A nanobody against a bacterial NTF2-family protein, one trial at a time

The surface we care about here has two parts: one face of a helix near the start of the target chain, and a strand that runs beside it. The helix face is built mostly from small residues, alanines and threonines, with an aspartate towards one end and a lysine towards the other. The strand brings longer, more polar side chains. The target is a nuclear transport factor 2 family protein from bacteria, and the sequence may be just one domain of it. The binder is a nanobody, a single antibody domain that reaches its target mainly through three loops, CDR1, CDR2 and CDR3.

Target sequence: MQADEAAIVATLDTKYQAAVKANDAAGMAAILADDFILVTGRGKAFTKQDLLEQARTKATIYEKQDELEQKVRLYGNTAVVTALLWEKGVADGKPFDKKLWFSDTYVKTPAGWKYVFGQASLALPE
Starting nanobody: QVQLQESGGGLVQPGGSLRLSCAASGTILRLYTNGWYRQAPGKERELVASILPGGSTNYAESVEGRFTISRDNVKNTLYLQMNSLKPEDTAMYYCRDFIHDSWGQGTQVTVSS

The predicted pose of the binder on its target:
């Protein structure tokens, strides 16, 4: 049922952001596709292994990693999640508190839905 | 520990309305996807409505236009407003908190003349 698939993908993306917040590399790895790519608002590309290493080393300590205004659109075995991400925490001793729009693309595989591609925007102006 | 308690079911005539409630503890409903499922005798549970953290809603085709899912973030309570009820809507209705894979005990809705 299409409504059920949207709820499943929405929940996976929420779990993924919770895993990022917790620097839980195993939780992230369970959701990320092996060939995953994130492209940031500055145009830098990160692989699955890059993101897992950032979690393992605790490169950022998060207070907030919340999806505001989350929406899911289904296209057969592909789903696109959009949301306004609120991030707050400390990186390299400096606090940050910012919001940015992103889209996350999921593909349904025999093993379930996997997060295959993310595109983040630059942070919203104050 | 997540606990979900449904209420508001009952016997109603075709064309009538009911409002189901699901009070939650141990979770904050607005942070997650929540939904209402139903199970008629001899059938599998089916999702009838869901609401995402951003407030987007989805409905099964069989209930679209008649049912409305909503959430009261102050009371931490999920609702299902059911209008224009049909005998086919007769079922046990359950709320679900997807991230914890948690279910309530159910509330019976019976639509009969």
């Amino acid at each position: 049922m299409q409504a059920d698939e949207a709820a499943i993908v929405a929940t996976l993306d929420t779990k993924y952001q919770a895993a990022v917040k917790a620097n839980d590399a195993a939780g992230m790895a369970a959701i990320l596709a092996d060939d995953f790519i994130l492209v940031t608002g500055r145009g830098k590309a990160f692989t699955k292994q890059d993101l897992l290493e950032q979690a393992r080393t605790k490169a950022t300590i998060y207070e907030k990693q919340d999806e505001l205004e989350q929406k899911v659109r289904l296209y057969g075995n592909t789903a696109v999640v959009t949301a306004l991400l609120w991030e707050k925490g400390v990186a390299d001793g400096k606090p940050f508190d910012k919001k940015l729009w992103f889209s996350d693309t999921y593909v349904k595989t025999p093993a379930g839905w996997k997060y295959v591609f993310g595109q983040a925007s630059l942070a919203l102006p104050e | 520990q997540v606990q979900l308690q449904e209420s508001g079911g009952g016997l109603v005539q075709p064309g009538g309305s009911l409002r189901l409630s699901c009070a939650a503890s141990g979770t904050i409903l607005r942070l997650y996807t929540n939904g209402w499922y139903r199970q008629a005798p001899g059938k599998e549970r089916e999702l009838v409505a869901s609401i995402l953290p951003g407030g987007s809603t989805n409905y099964a085709e069989s209930v679209e236009g008649r049912f409305t899912i909503s959430r009261d973030n102050v009371k931490n309570t999920l609702y299902l407003q059911m209008n224009s009820l049909k005998p086919e809507d007769t079922a046990m209705y359950y709320c679900r908190d997807f991230i914890h894979d948690s279910w309530g005990q159910g509330t019976q809705v019976t639509v009969s003349s």

Numbering simply runs along each chain as shown, so the nanobody numbers are not a standard antibody scheme. And please keep this in mind throughout: every structure and every verdict on binding comes from computation, and none of it was measured at the bench.

In the starting model, the binder's Thr33 in CDR1 and Phe98 in CDR3 sat against the target's Ala7, with Phe98 also reaching Thr11. The binder's Tyr32 lay on Thr14, and its Ile99 on Lys15. From the framework, Tyr37 hydrogen-bonded to Asp4 and Leu47 covered Ala3 and Asp4. In CDR2, Leu52 bridged helix and strand, touching Ala10, Lys71 and Val72, while Asn58 rested on Ala3. Each trial changed the best design so far, which I'll call the template.

The first trial was P53V, in CDR2. For P53V, the model expects binding to rise, and by a large margin. The old Pro53 made only glancing contact with the target's Thr14, Glu67 and Gln70. The new Val53 settled against Leu68 and Gln70, and its backbone hydrogen-bonded to the backbone of Gln70. Proline's backbone has less capacity for hydrogen bonding than valine's, which probably accounts for part of the change. P53V went into the template.

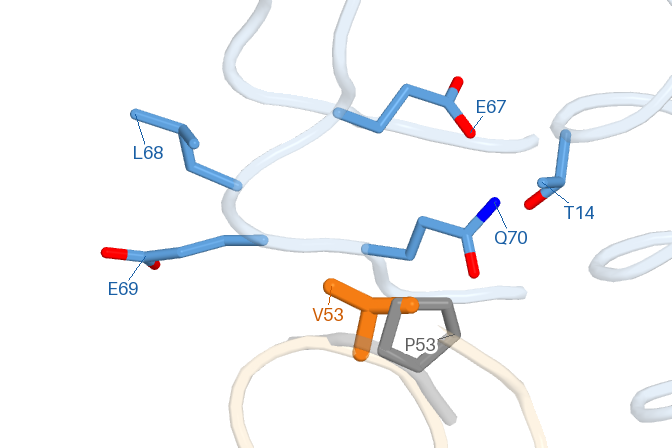
P53V in close-up, with the old side chain in gray, the new one in orange, and the target's Thr14, Glu67, Leu68, Glu69 and Gln70 in blue. Throughout, dashed lines are the polar contacts of just the one model drawn; the discussion ignores those that don't recur across predictions.

Next came I99F, in CDR3. With I99F, this binder is predicted to grip the target better, a plain gain. Ile99 had sat on the target's Lys15 alone. Phe99 kept that contact and added Thr14 and Ala18, so it covered more of the helix. The likely reason is size: a phenylalanine ring offers more nonpolar surface than isoleucine does. The template now carried Phe99 as well as Val53.

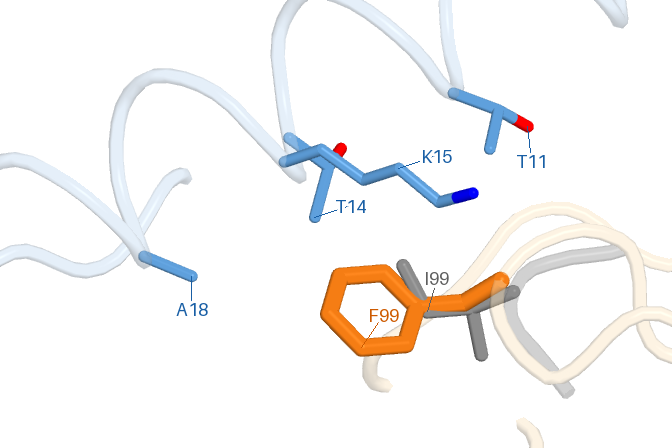
Close-up of I99F beside the target's Thr11, Thr14, Lys15 and Ala18.

Let's talk about N58I, at the far end of CDR2. It isn't predicted to change binding to the target noticeably. In the current template Asn58 only grazed the target's Ala6, while Ile58 rested on Ala3. That is a greasy side chain meeting a small nonpolar one, which looks sensible on paper, but the contact was perhaps too small to shift the prediction. The template kept Asn58.

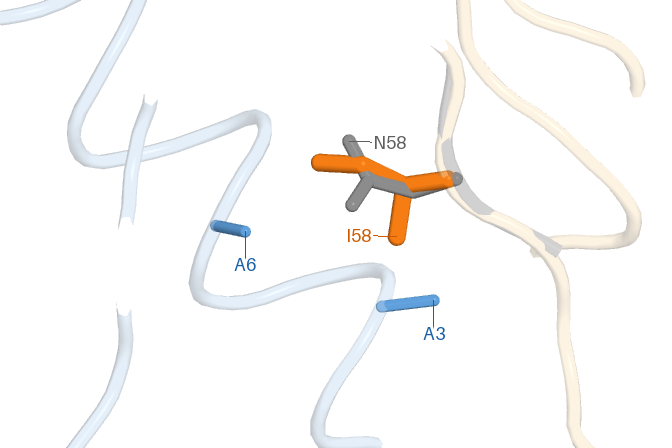
Close-up of N58I with the target's Ala3 and Ala6.

The fourth trial was F98N, in CDR3. For F98N, the model expects binding to fall a long way. Phe98 had been lying against the target's Ala7 and Thr11, in the middle of the helix face. With Asn98 the model could not settle on a placement for the binder, so there are no new contacts to read. The inference is that a small polar side chain cannot replace the nonpolar surface of the ring. Phe98 stayed.

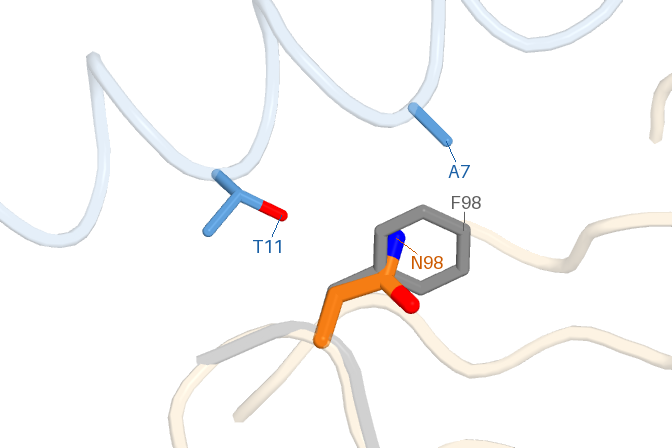
Close-up of F98N, with the variant laid onto the earlier design's pose, near the target's Ala7 and Thr11.

Then three CDR2 mutations went in together, L52F/V53Y/S56G. With L52F/V53Y/S56G, this binder is predicted to grip the target far worse. Before the change, Leu52 touched the target's Ala10, Gln70 and Lys71, Val53 held Leu68 and Gln70, and Ser56 brushed Gln70 and Lys71. Afterwards the model gave no trustworthy pose. Two large rings side by side may be too bulky for this spot, but the trial can't separate the three mutations. None was carried forward.

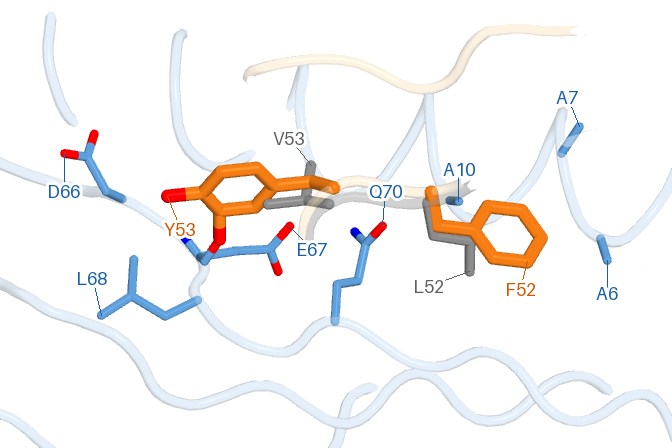
Close-up of L52F and V53Y, with the target's Ala6, Ala7, Ala10, Asp66, Glu67, Leu68 and Gln70.

Let's talk about S50A/S56N/N58I, again all in CDR2. Together they are predicted to help binding to the target, by a plain margin. Position 50 hardly changed, with serine and alanine alike just grazing the target's Ala7. Ser56 had only skimmed Gln70 and Lys71, whereas the side chain of Asn56 hydrogen-bonded to the backbone of Gln70. Ile58 sat on Ala3 and Ala6, and Leu52 let go of Lys71. The new hydrogen bond is a reasonable candidate for the gain, since N58I alone had made little difference on the earlier template, but S56N was not tested by itself. All three mutations joined the template.

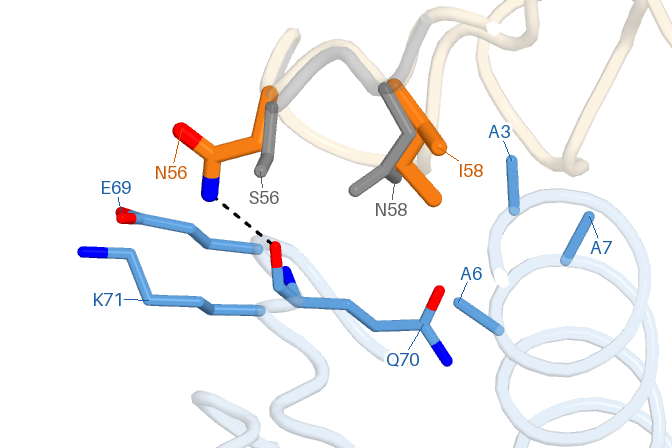
Close-up of S56N and N58I with the target's Ala3, Ala6, Ala7, Glu69, Gln70 and Lys71.

The next trial was L31H/R96K/F99D, spread over CDR1 and CDR3. For L31H/R96K/F99D, the model expects binding to drop sharply. His31 grazed the target's Thr14 just as Leu31 had, and Lys96 lost the faint touch that Arg96 had on Asp4. The bigger change was at 99, where Phe99 had covered Thr14, Lys15 and Ala18, and Asp99 kept only a hydrogen bond from its own backbone to Lys15. Val53 also slid from Leu68 and Gln70 to Glu67. Swapping a ring for a small charged group probably cost nonpolar contact, though the three mutations came as a set. The template was unchanged.

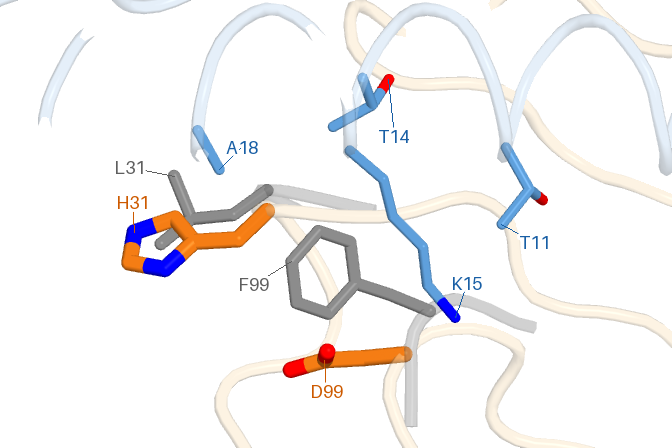
Close-up of L31H and F99D, with the target's Thr11, Thr14, Lys15 and Ala18.

Now T33L, in CDR1. With T33L, this binder is predicted to grip the target much worse. Leu33 still lay against the target's Ala7, as Thr33 had, so the direct contact survived. The losses were next door: the binder's Tyr37 no longer packed against Asp4, and Val53 no longer packed against Gln70. Leucine is larger than threonine, and that extra bulk may have pushed its neighbors out of place. Thr33 was retained.

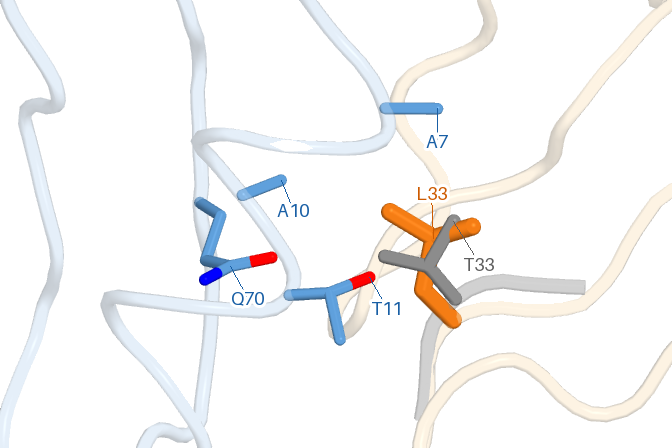
Close-up of T33L with the target's Ala7, Ala10, Thr11 and Gln70.

Let's talk about Y32T/V53I/G54M, one mutation in CDR1 and two in CDR2. The set is predicted to hurt binding to the target badly. In the template, Tyr32 grazed the target's Thr14, Val53 held Leu68 and Gln70, and Gly54 skimmed Leu68 and Glu69. The variant came back without a reliable pose, so the contacts can't say which mutation did the damage. The template went on as before.

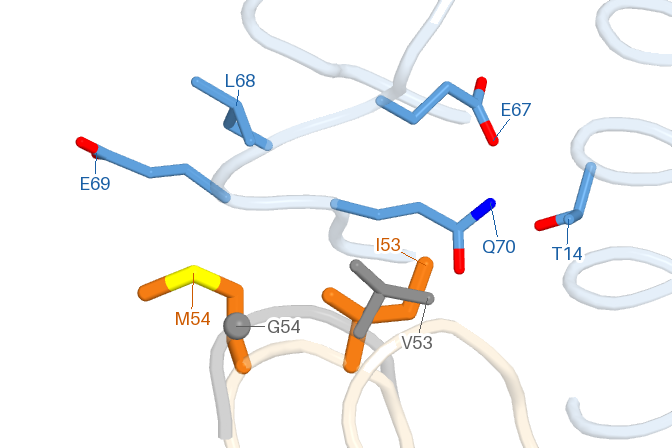
Close-up of V53I and G54M with the target's Thr14, Glu67, Leu68, Glu69 and Gln70.

The tenth trial combined L31F/T33I/F99Y. For L31F/T33I/F99Y, the model expects binding to fall heavily. Phe31 made no lasting contact with the target, where Leu31 had at least grazed Thr14. Ile33 moved off Ala7 and onto Ala10 and Thr11. Tyr99 kept Thr14 and Lys15 but lost Ala18. Tyrosine is still aromatic, so perhaps its added polar group suits this nonpolar contact less well, but nothing here isolates it. All three mutations were dropped.

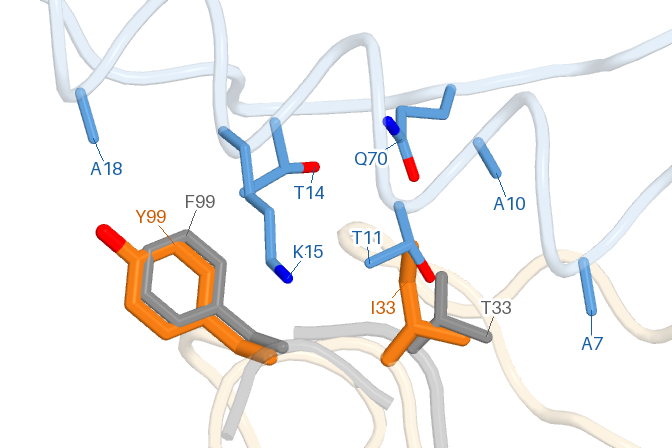
Close-up of T33I and F99Y, with the target's Ala7, Ala10, Thr11, Thr14, Lys15, Ala18 and Gln70.

Position 99 again, this time F99P. With F99P, this binder is predicted to grip the target far worse. Pro99 touched only the target's Thr11, giving up Thr14, Lys15 and Ala18. Over in CDR2, Val53 also shifted from Leu68 and Gln70 to Glu67. Proline is smaller than phenylalanine and has no aromatic ring, which likely explains the lost coverage. Phe99 remained in the template.

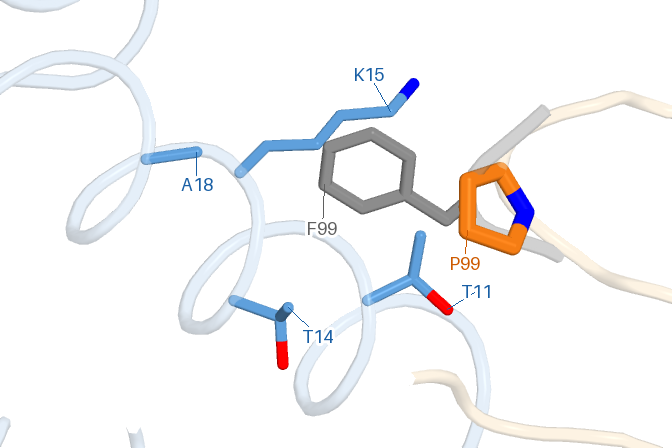
Close-up of F99P with the target's Thr11, Thr14, Lys15 and Ala18.

Let's talk about T33I, now on its own. It is predicted to hurt binding to the target, plainly though not drastically. Ile33 again left the target's Ala7 for Ala10 and Thr11, and the binder's Tyr37 stopped packing against Asp4. So a bulkier, fully nonpolar side chain found partners of its own, but seemingly at a neighbor's expense. The template still had Thr33.

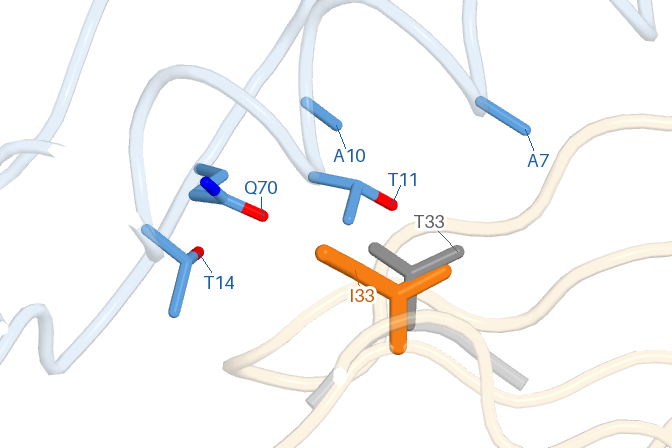
Close-up of T33I, showing the target's Ala7, Ala10, Thr11, Thr14 and Gln70.

Next, F99L. For F99L, the model expects binding to fall, by a plain margin. Leu99 held on to the target's Lys15 but lost Thr14 and Ala18. Leucine is just as greasy in character, so the likely shortfall is the size and flat shape of the ring. F99L was not kept.

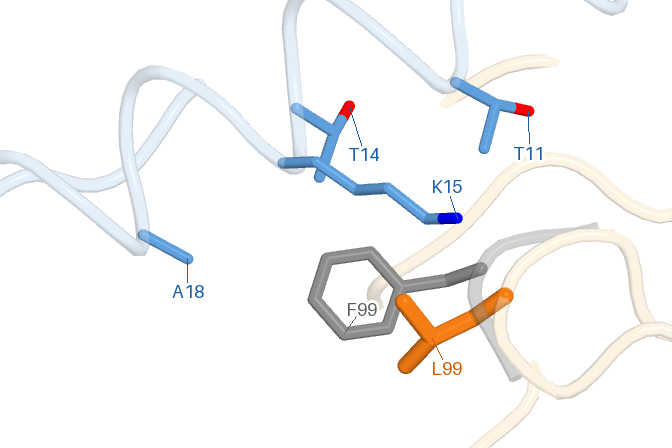
Close-up of F99L with the target's Thr11, Thr14, Lys15 and Ala18.

Then R96L, also in CDR3. With R96L, this binder is predicted to grip the target about the same. Arg96 had barely reached the target's Asp4, and Leu96 made no steady contact at all. The charges of arginine and aspartate are opposite, but so slight a contact was probably contributing little. The template kept its arginine.

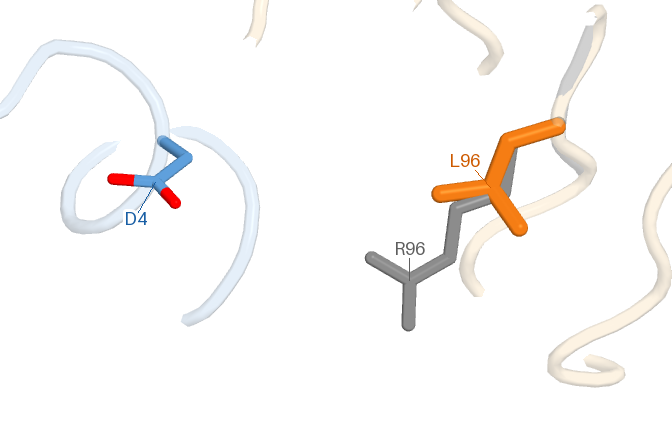
Close-up of R96L near the target's Asp4.

Let's talk about V53T/G54S/F98N. The combination is predicted to hurt binding to the target severely. Ser54 gained something: it packed on the target's Glu69 and Gln70, and its side chain hydrogen-bonded to the backbone of Gln70. But Thr53 only grazed Thr14, Glu67 and Gln70, Asn98 kept Thr11 without Ala7, Thr33 lost Ala7, and Tyr37 lost Asp4 entirely. F98N alone had already brought a large predicted loss on an earlier template, so it is a likely contributor; the other two can't be judged separately. The template was left alone.

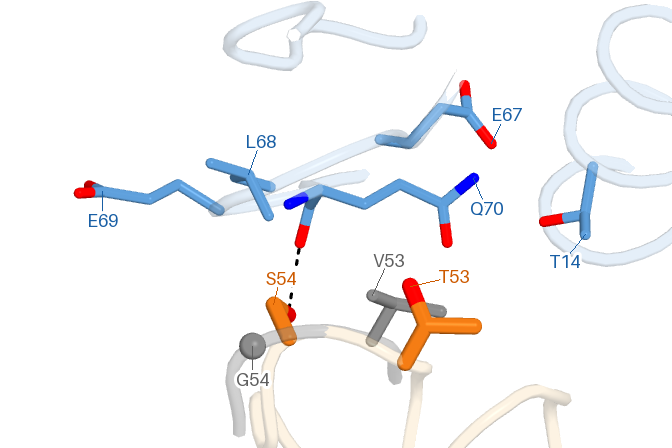
Close-up of V53T and G54S with the target's Thr14, Glu67, Leu68, Glu69 and Gln70.

The sixteenth trial was V53L/I58F/F99V. For V53L/I58F/F99V, the model expects binding to fall steeply. Leu53 packed on the target's Glu67, Glu69 and Gln70, but the backbone hydrogen bond seen with Val53 was gone. Phe58 kept Ala3 and Ala6 and added Val72, while Val99 held only Thr14. Elsewhere Asn56 lost its hydrogen bond to Gln70, Leu52 lost Gln70, and Tyr37 no longer packed on Asp4. More bulk in CDR2 did not make up for those losses, though blame can't be divided among the three. None entered the template.

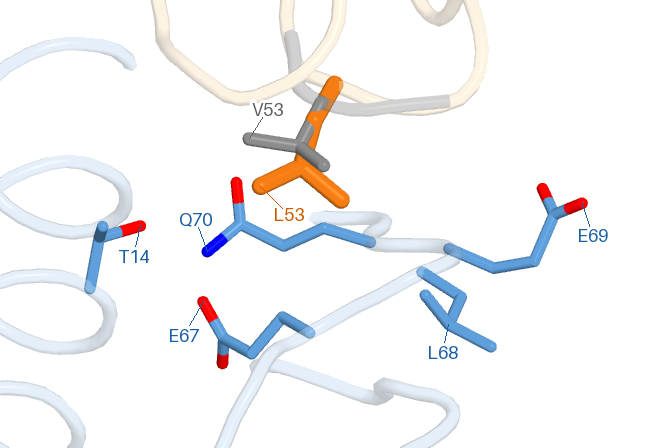
Close-up of V53L with the target's Thr14, Glu67, Leu68, Glu69 and Gln70.

After that came N56R, in CDR2. With N56R, this binder is predicted to grip the target worse, a plain loss. Asn56 had used its side chain to hydrogen-bond to the backbone of the target's Gln70. Arg56 gave that up and lay against Lys71 instead. Arginine and lysine are both positively charged, so repulsion probably adds to the cost of the lost bond. Asn56 stayed.

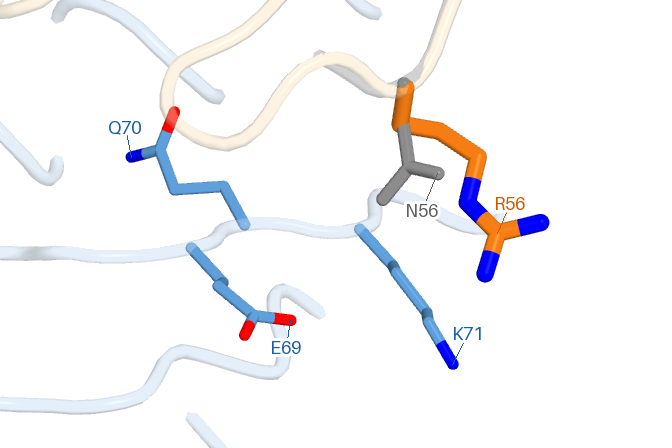
Close-up of N56R with the target's Glu69, Gln70 and Lys71.

That was the last trial. The best design overall is the template as it stood after S50A/S56N/N58I, which carries those three mutations plus P53V and I99F. It is predicted to bind far better than the starting nanobody, and the model is confident of its interface.

Final nanobody: QVQLQESGGGLVQPGGSLRLSCAASGTILRLYTNGWYRQAPGKERELVAAILVGGNTIYAESVEGRFTISRDNVKNTLYLQMNSLKPEDTAMYYCRDFFHDSWGQGTQVTVSS

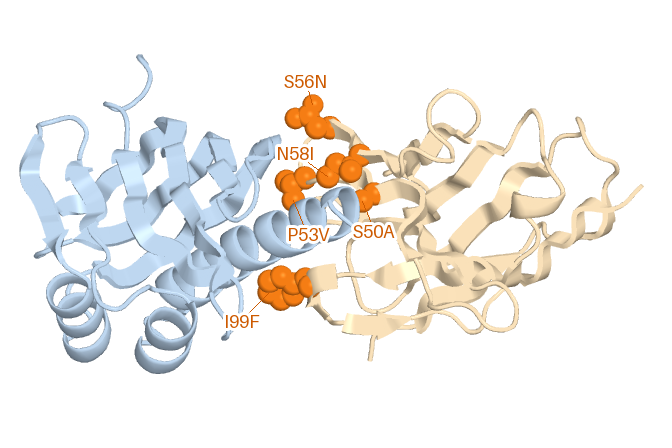
The whole final complex, with the target in pale blue, the binder in pale orange, and the side chains that differ from the start shown as orange spheres.

So what does this target want from a binder? On the helix, the predictions favor aromatic, nonpolar side chains in CDR3. Phenylalanine at 98 covers Ala7 and Thr11, and asparagine there was predicted to cost a great deal. Phenylalanine at 99 spans Thr14, Lys15 and Ala18; isoleucine, leucine and proline each did worse in single swaps, and tyrosine, valine and aspartate appeared only in sets that fell. At 33, beside Ala7, the predictions favor a compact threonine over leucine or isoleucine.

Along the strand, they favor valine over proline at 53, where it pairs backbone to backbone with Gln70. Tyrosine, isoleucine, threonine and leucine there all sat in losing sets, so each remains unproven by itself. At 56, they favor a side chain that can hydrogen-bond to the backbone of Gln70, as asparagine does, and disfavor a positive charge so near Lys71. Isoleucine at 58 fits against Ala3 and Ala6, but its own effect looked small.

Tyr37 and Leu47 hold the Ala3 and Asp4 end in the final model. They were never mutated, so keeping them is the cautious choice. Position 96 looks more tolerant, at least of leucine. What the predictions advise against is trading the CDR3 rings for small or polar groups, adding bulk at 33, and bringing positive charge up to Lys71.